# A nanobody against a HicA family toxin, replacement by replacement

The starting design is a 113-residue nanobody (VHH) set against an addiction module toxin of the HicA family, from the Patescibacteria group. All structures and binding outcomes here are computed predictions, not experimental measurements.

Target sequence: MTRLPAITHREVIKAARKLGFLKDHQRGSHLVMRNPQNKLRVVIPIHAGRTLKKGTLKGILQDLEISTKDFVKLLKTKK

Starting design: DVQLVESGGGLVQPGGSLRLSCAASESIADFPALAWYRQGPGEQRELVAVIRKSGSTNYADSVKGRFTISRDNAKNMVYLLMSNLRPEDTAVYYCNRLDFPPWGQGTQVTVSS

A model of the two together, with the target as the first chain:
């Protein structure tokens, strides 16, 4: 069982950038990012000072088409 | 770390066929998507084909109708069947989980008369 740490929108944006996603536009408190290579799209809620709800994060990972295990790897492999 | 090892490249004449293989060091059943990319001389790496866990596939316009991606979860293999090859298909081909570093060494495909 892979346990997710508490995750903010900034950490999700960082992981998406490592996967080649670029900021496309922001609609209110929601940032849209797109990957030009694979044409995927993800919407990330921007909530300063809060971690993302588990259900919201699950939906984001589905849109990124990445497993929870690989997402955790992306957060850890920057060094 | 998951390792993806490409093989099956080689020299082939225009109009020929080649089957590339990608062996994974772990089960691929849980990967949401697997893909083939290629990088020609002096070019950027481009997405060629995607196969998703659902079985759905997508192809670059330049290879539609000529290339077929498939996966064998029991053998932890991903394949790219290339038919009617052209000189512009000459490239190093890579297997990957949708732009997920690190990249393997790739396998060279050369199409030349």
């Amino acid at each position: 069982m892979t346990r997710l740490p508490a995750i903010t929108h900034r950490e999700v944006i960082k992981a998406a950038r490592k996967l080649g996603f670029l900021k496309d536009h922001q609609r209110g408190s929601h940032l849209v990012m797109r990957n030009p290579q694979n044409k995927l799209r993800v919407v990330i809620p921007i909530h300063a000072g809060r971690t993302l709800k588990k259900g919201t994060l699950k939906g984001i990972l589905q849109d990124l088409e990445i497993s929870t295990k690989d997402f955790v790897k992306l957060l850890k492999t920057k060094k | 770390d998951v390792q993806l090892v490409e093989s099956g490249g080689g020299l082939v004449q225009p109009g020929g066929s080649l089957r590339l293989s990608c062996a994974a060091s772990e089960s691929i059943a849980d990967f949401p998507a697997l893909a083939w990319y290629r990088q020609g001389p002096g070019e950027q790496r481009e997405l060629v084909a995607v196969i998703r866990k659902s079985g759905s596939t997508n192809y670059a316009d330049s290879v539609k109708g000529r290339f077929t991606i498939s996966r064998d979860n029991a053998k932890n293999m991903v394949y790219l069947l290339m038919s009617n090859l052209r000189p512009e298909d000459t490239a190093v081909y890579y297997c990957n989980r949708l732009d997920f570093p690190p990249w393997g060494q790739g396998t060279q495909v050369t199409v030349s008369s």

Residues are numbered sequentially along each chain, not by an antibody scheme.

The binder's CDR3 loop lies across helices and loops of the target. Its F100 rests on target L19, D70 and L74, D99 hydrogen-bonds to target N35 and N38, and L98 leans on target E65. Binder R97 forms a salt bridge with target D70, though it also sits near the positive charge of target K73.

In CDR1, P32 lies against target E65, I66 and S67, and E26 pairs with target K69. In CDR2, R52 meets target E65 through both packing and a salt bridge. The framework takes part too, with a backbone hydrogen bond linking R45 to target Q37, and L47 against target N38.

Each variant is made from the best design so far, called the baseline, and compared with it.

## R97Y + F100M + P101V

R97Y + F100M + P101V is predicted to weaken binding. Tyrosine cannot keep the salt bridge from binder R97 to target D70, and flexible methionine replaces the flat ring on target L19 and L74. Binder P101 only grazes target K18 beforehand. The variant has no reliable pose, and the three effects cannot be separated. The starting design remains the baseline.

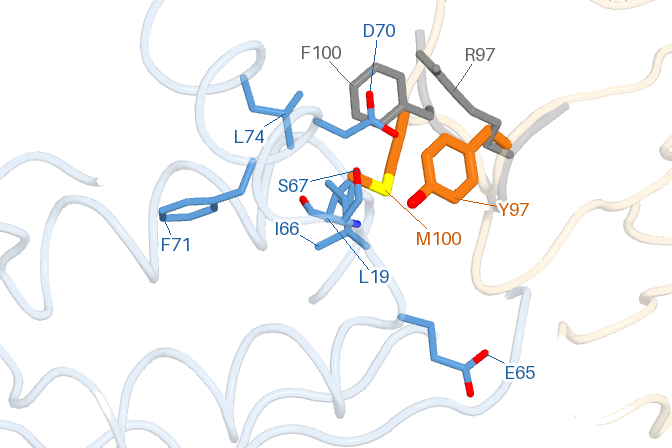
F100M and R97Y, laid onto the baseline's pose near target L19, D70 and L74, with old side chains gray, new ones orange and target residues blue. Each close-up shows one of several predicted models, with close polar atoms joined by dashes; a bond that most other predictions lack is treated as absent in the text.

## R52K + R97S + F100Y

Where R52K + R97S + F100Y is made, the binder's predicted affinity slips. Lysine keeps the charge facing target E65 but has a shorter reach, serine gives up the charge facing target D70, and tyrosine adds a hydroxyl to the ring on the target's leucines. Poorer charge pairing is a plausible cause, but the placement is too uncertain to show new contacts. The baseline is unchanged.

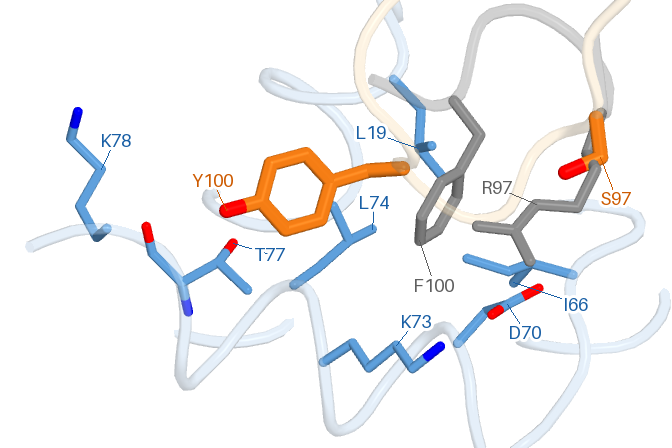
F100Y and R97S, laid onto the baseline's pose near target L19, D70, K73 and L74.

## F100W

Bearing F100W, the binder is expected to bind the target less strongly. Phenylalanine fits against target L19, D70 and L74, whereas the tryptophan variant finds no dependable position. Both side chains are aromatic, so the size or shape of the double ring probably suits this patch less well. The baseline keeps F100.

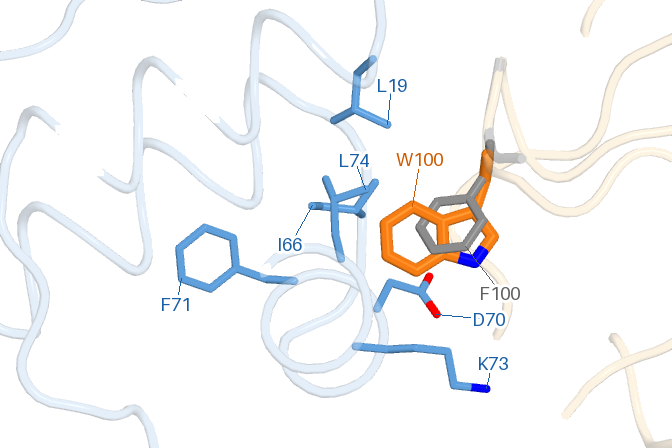
F100W beside target L19, I66, D70 and L74.

## S54G + D99S + F100Y

The S54G + D99S + F100Y combination enhances predicted affinity for the target. Binder S99 keeps the hydrogen bond to target N35 and trades the one to target N38 for one to the backbone of target L19. Binder Y100 preserves the ring's packing and adds a hydrogen bond to the backbone of target D70. Position 54, in CDR2, makes no lasting contact before or after.

Elsewhere, framework Y37 settles against target Q37 and N38, hydrogen-bonding to the latter. Binder E26 loses its salt bridge to target K69, binder R52 loses its packing on target E65, and binder R97 is no longer close to target K73.

A small, neutral hydroxyl may be easier to bury than a carboxylate, and tyrosine offers a polar bond without sacrificing the ring. No single replacement can take the credit, however. All three enter the new baseline.

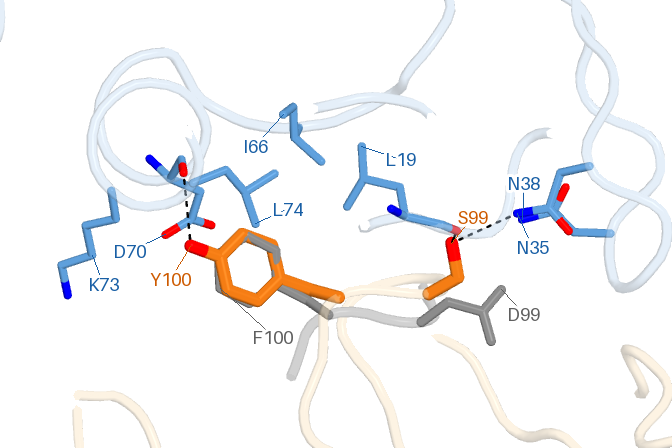
F100Y and D99S among target L19, N35, N38, D70 and L74.

## S99M + Y100I

S99M + Y100I weakens modelled binding. Both CDR3 hydroxyls disappear, removing the groups suited to bonding with target N35 and the backbone of target L19 and D70. Branched isoleucine is also an imperfect stand-in for a flat ring. No trustworthy pose emerges, which suggests that hydrophobicity alone is insufficient at this pair of positions. Neither replacement is kept.

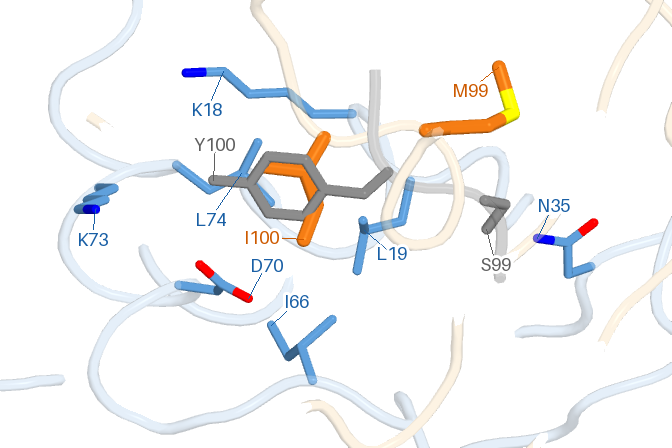
Y100I and S99M near target L19, N35, D70 and L74.

## L98A

With L98A, the binder's predicted affinity climbs sharply. In the baseline, this CDR3 leucine presses against target L40 and E65, while alanine only brushes target L64, E65 and I66. New packing appears elsewhere, between binder A33 and target E65 and between binder R97 and target D70.

A likely reading is that leucine acts as a spacer, holding neighbouring residues away from the target. A side chain can make contacts and still cost the interface more than it contributes. L98A joins the baseline.

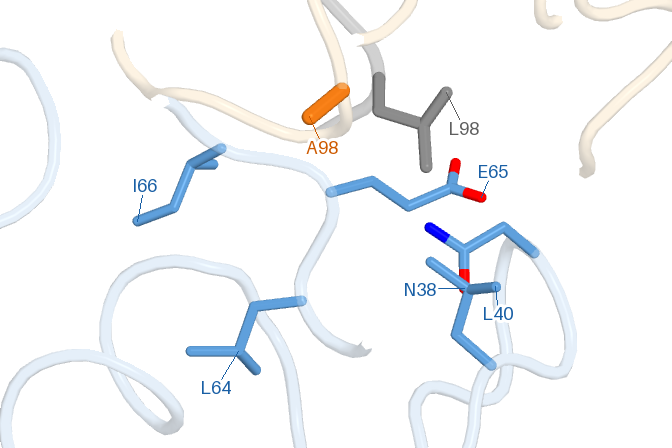
L98A beside target L40, L64, E65 and I66.

## S56T + A98G

Carrying S56T + A98G, the binder is predicted to bind the target more strongly. Glycine gives up even alanine's light touch on target L64, E65 and I66, and position 56 in CDR2 has no persistent contact as either serine or threonine. The contacts therefore do not explain the gain. Glycine may let CDR3 adopt a more comfortable backbone shape, but S56T could also contribute. Both are carried forward.

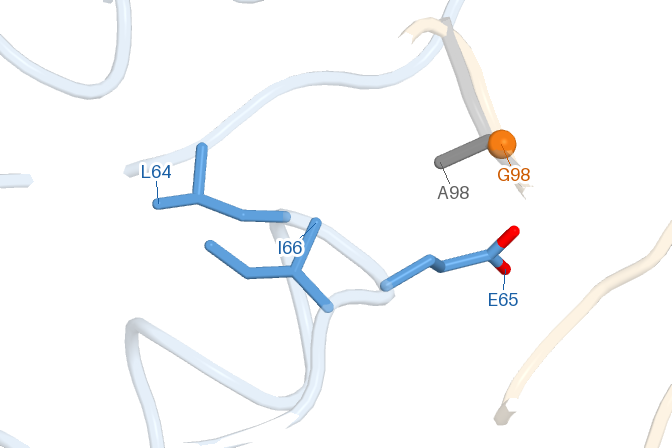
A98G beside target L64, E65 and I66.

## A29S + S99N + Y100F

The A29S + S99N + Y100F combination greatly reduces predicted affinity. Asparagine loses serine's hydrogen bonds to target L19 and N35 and merely skims that area. Phenylalanine stays on target D70 and L74 but loses the backbone hydrogen bond and the packing on target L19. Binder P101 also comes away from target K18.

Position 29 in CDR1 has no stable contact either way, so the CDR3 changes are the likelier cause. The baseline stands.

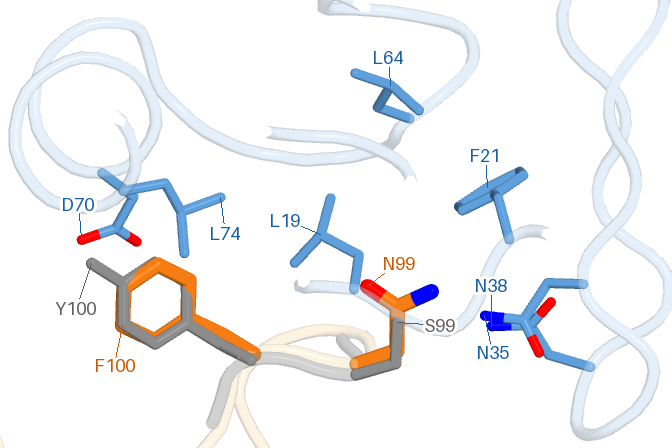
Y100F and S99N among target L19, N35, N38, D70 and L74.

## P32L + Y100F

P32L + Y100F is expected to weaken binding. In CDR1, leucine keeps proline's contact with target E65 and I66 but not S67, and neighbouring binder A33 loses its packing on target E65. Binder F100 retains the ring's contacts and adds target K73, yet lacks the hydrogen bond to the backbone of target D70. Either the altered CDR1 fit or the missing hydroxyl could be responsible. The variant is set aside.

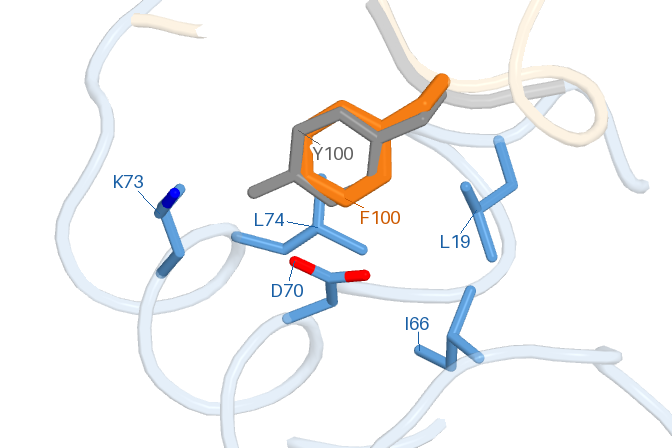
Y100F near target L19, D70, K73 and L74.

## P32E + R52K + Y100N

Where P32E + R52K + Y100N is made, computed affinity falls steeply. Glutamate brings a negative charge to a position beside target E65, while lysine alters the binder's salt-bridge partner for that same residue. Asparagine removes the ring covering target L19 and L74. Repulsion and lost packing are reasonable suspects, though there is no reliable pose in which to check them. None of the three is kept.

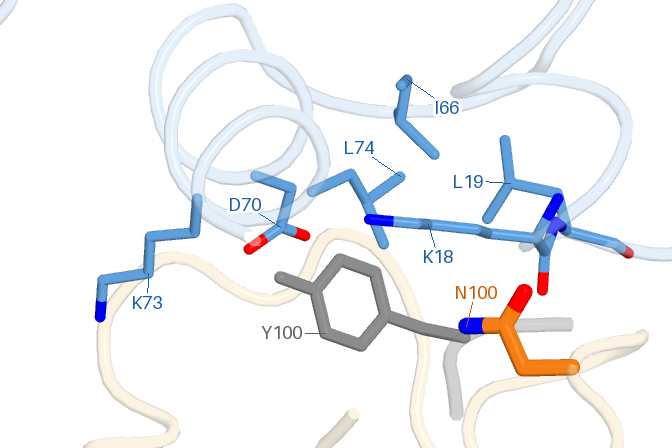
Y100N near target L19, D70 and L74.

## P32Y + R52Y + R97N

Bearing P32Y + R52Y + R97N, the binder is predicted to bind far less strongly. The arginines that pair with target E65 and D70 both become neutral, and a bulky ring replaces the compact proline against target E65, I66 and S67. The variant has no well-defined placement. Lost charge pairing, crowding or both may explain this, and the baseline stays as it is.

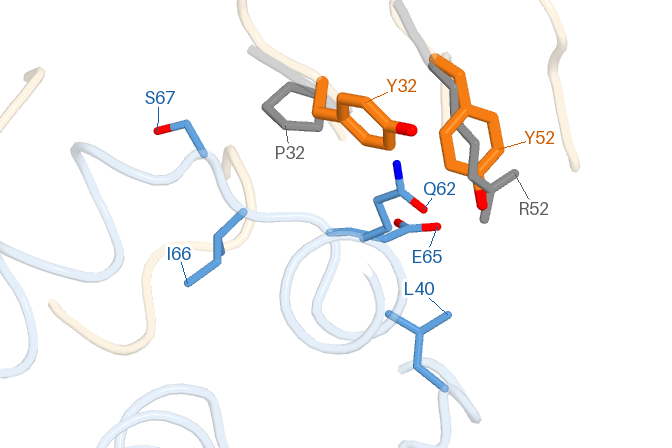
P32Y and R52Y, laid onto the baseline's pose near target L40, E65, I66 and S67.

## G98L + S99N + Y100F

The G98L + S99N + Y100F combination sharply reduces modelled affinity. It restores the leucine whose trimming helped earlier, and removes the hydroxyls from the CDR3 residues that hydrogen-bond to target L19, N35 and D70. No convincing pose results. This agrees with the idea that bulk at binder position 98 obstructs the fit, without testing it separately. The baseline is retained.

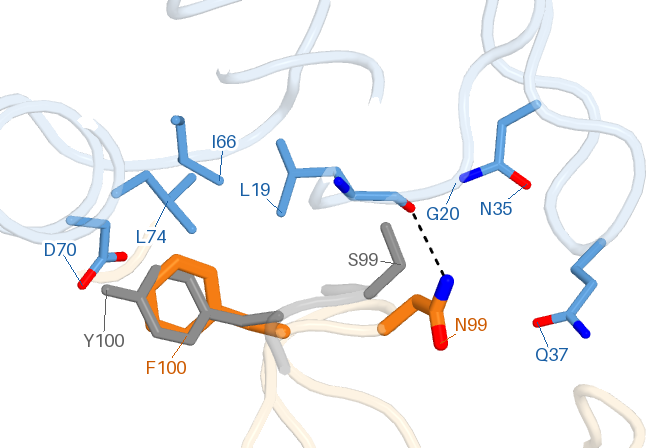
Y100F and S99N near target L19, N35, Q37, D70 and L74.

## R52L

R52L greatly weakens predicted binding. In the baseline, this CDR2 arginine forms a salt bridge with target E65. Leucine is shorter and uncharged, and with it the binder can no longer be placed with confidence. Because the replacement comes alone, it shows that position 52 matters to the prediction, most plausibly through that charge pair. R52 stays.

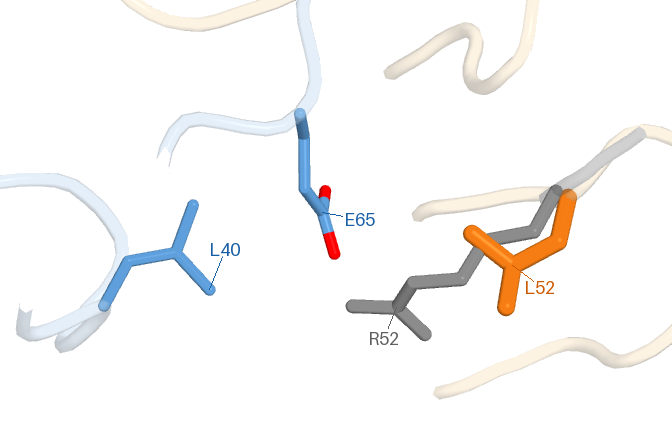
R52L, laid onto the baseline's pose beside target L40 and E65.

## S99I

With S99I, the binder's expected affinity slips. Serine's hydrogen bonds to target N35 and the backbone of target L19 give way to packing on target Q37. Binder P101 also loses its hold on target K18 and L74. The branched, nonpolar side chain apparently cannot use serine's polar niche and disturbs the nearby part of CDR3. The baseline keeps serine.

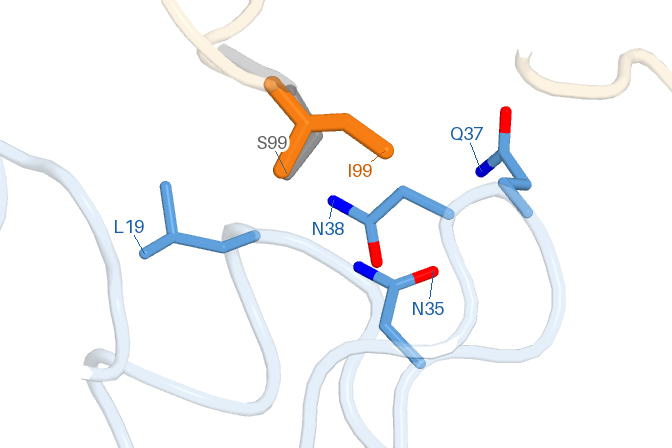
S99I among target L19, N35, Q37 and N38.

## S99W

Carrying S99W, the binder is computed to bind much less strongly. Tryptophan lies against target Q37 and N38 and makes none of serine's hydrogen bonds. Framework Y37 loses its packing on target Q37 and its hydrogen bond to target N38, and binder A33 parts from target E65.

Binder Y100 gains packing on target I66 and a hydrogen bond to target D70, but these do not compensate. The large ring seems to compete with the binder's own framework for the same target loop. It is not adopted.

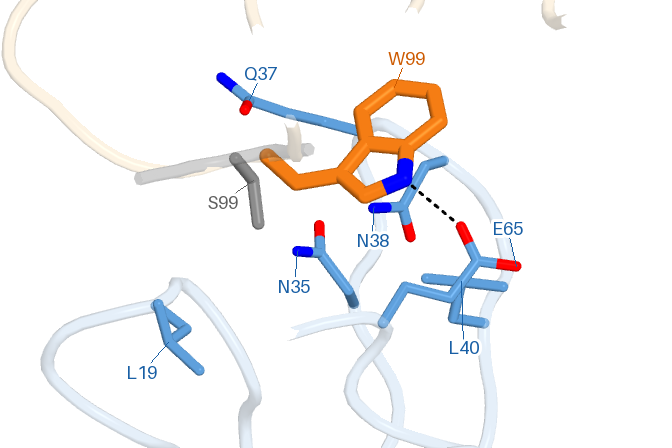
S99W among target L19, N35, Q37 and N38.

## P101E

The P101E replacement strongly reduces predicted affinity. This CDR3 proline rests against target K18 and L74, whereas glutamate makes no sustained contact, even though a pairing with the lysine might look attractive. The hydrogen bonds from binder R45 to target Q37 and from binder Y100 to the backbone of target D70 also vanish. Proline probably supplies both a nonpolar surface and a backbone restraint that positions its neighbours. It remains in the baseline.

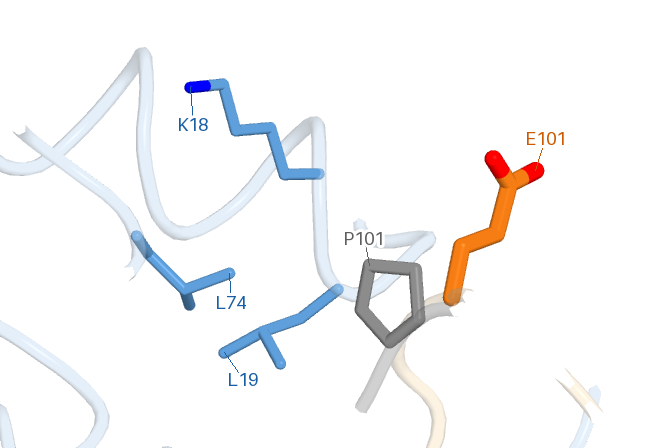
P101E beside target K18, L19 and L74.

## R97W + S99N

R97W + S99N is predicted to weaken binding severely. Tryptophan removes a positive charge that lies near target K73 in the baseline, but also forfeits the salt bridge to target D70. Asparagine puts a larger polar group where serine bonds to target L19 and N35. The pose is unresolved, so the loss cannot be apportioned, but any relief of repulsion appears to be outweighed. Neither replacement is carried forward.

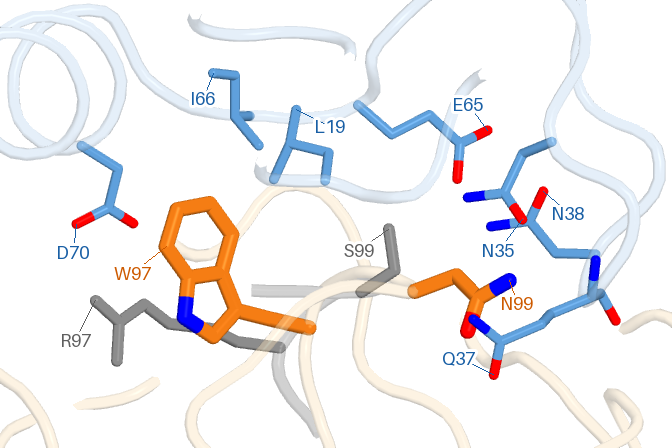
R97W and S99N, laid onto the baseline's pose near target L19, N35, E65 and D70.

## S99Y + Y100W

Where S99Y + Y100W is made, modelled affinity drops a long way. Binder Y99 contacts target L19 and Q37, and binder W100 spreads over target L19, I66, D70 and L74, but the hydrogen bonds at both positions are gone. Framework Y37 again loses its packing on target Q37 and its bond to target N38, and binder A33 leaves target E65. The larger rings seem to gain local contact at the expense of the wider fit. The baseline is unchanged.

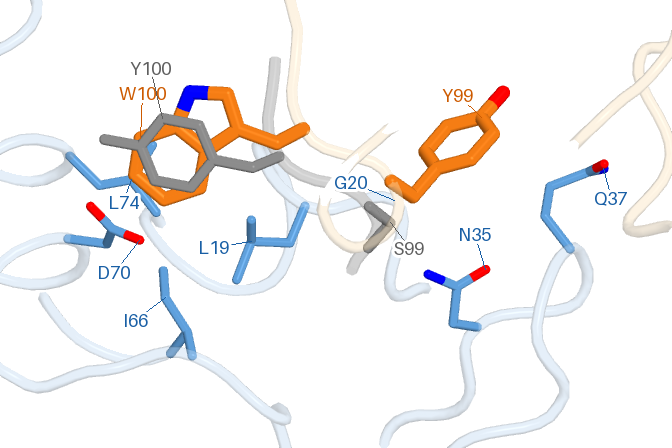
Y100W and S99Y among target L19, Q37, I66, D70 and L74.

## F31W + S99F

Bearing F31W + S99F, the binder is expected to bind far less strongly. In CDR1, F31 only grazes target D70, and tryptophan has no consistent contact there. Binder F99 exchanges serine's hydrogen bonds for packing on target Q37, with the same losses at binder A33 and Y37 that accompany tryptophan or tyrosine at position 99. That recurring pattern points to S99F, although F31W may add to the cost. Neither is kept.

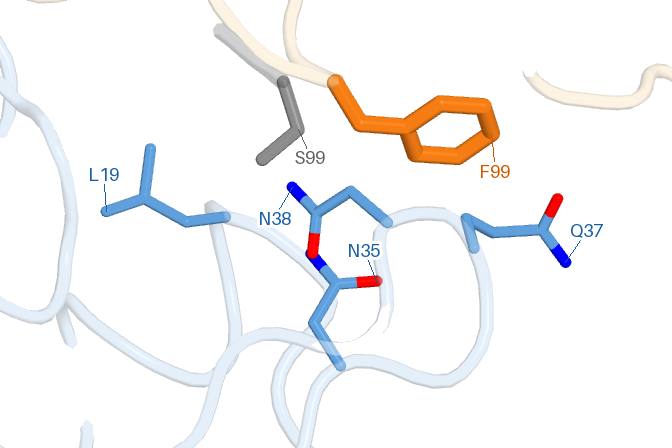
S99F among target L19, N35, Q37 and N38.

## The final design: S54G + S56T + L98G + D99S + F100Y

The best design overall is the baseline reached with S56T + A98G. It is predicted to bind far better than the starting design, and its interface is modelled with confidence.

Final sequence: DVQLVESGGGLVQPGGSLRLSCAASESIADFPALAWYRQGPGEQRELVAVIRKGGTTNYADSVKGRFTISRDNAKNMVYLLMSNLRPEDTAVYYCNRGSYPPWGQGTQVTVSS

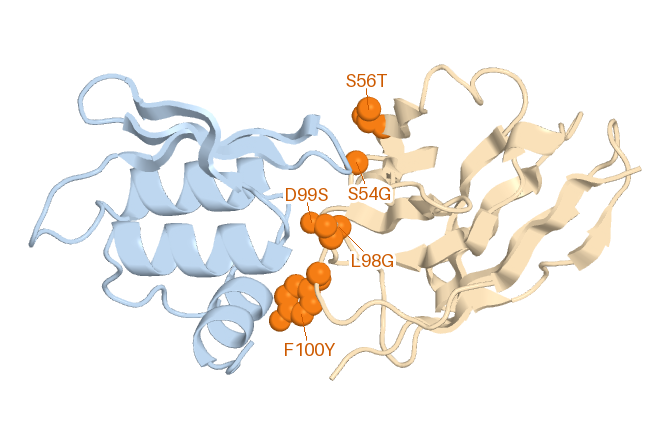
The whole final complex, with the target pale blue, the binder pale orange and the side chains that differ from the start as orange spheres.

## What this target wants from a binder

The predictions favor a CDR3 with two small residues followed by an aromatic ring and a proline. Binder position 98 does best with little or no side chain. Position 99 suits serine, which reaches target N35 and the backbone of target L19. Tyrosine at 100 covers target L19 and L74 while bonding to the backbone of target D70, although its advantage over phenylalanine is never isolated. Proline at 101 adds packing on target K18 and L74.

Around that loop, the favored designs keep binder R52 and R97 opposite target E65 and D70, with the most direct evidence for R52. Compact binder P32 and A33 fit the target loop around E65, and framework Y37, R45 and L47 hold target Q37 and N38.

The predictions argue against leucine at binder position 52 or 98, bulky or nonpolar side chains at 99, tryptophan at 100 and glutamate at 101. Across these variants, they favor small, well-placed side chains at 98 and 99 that appear to let the other loops and the framework reach the target together.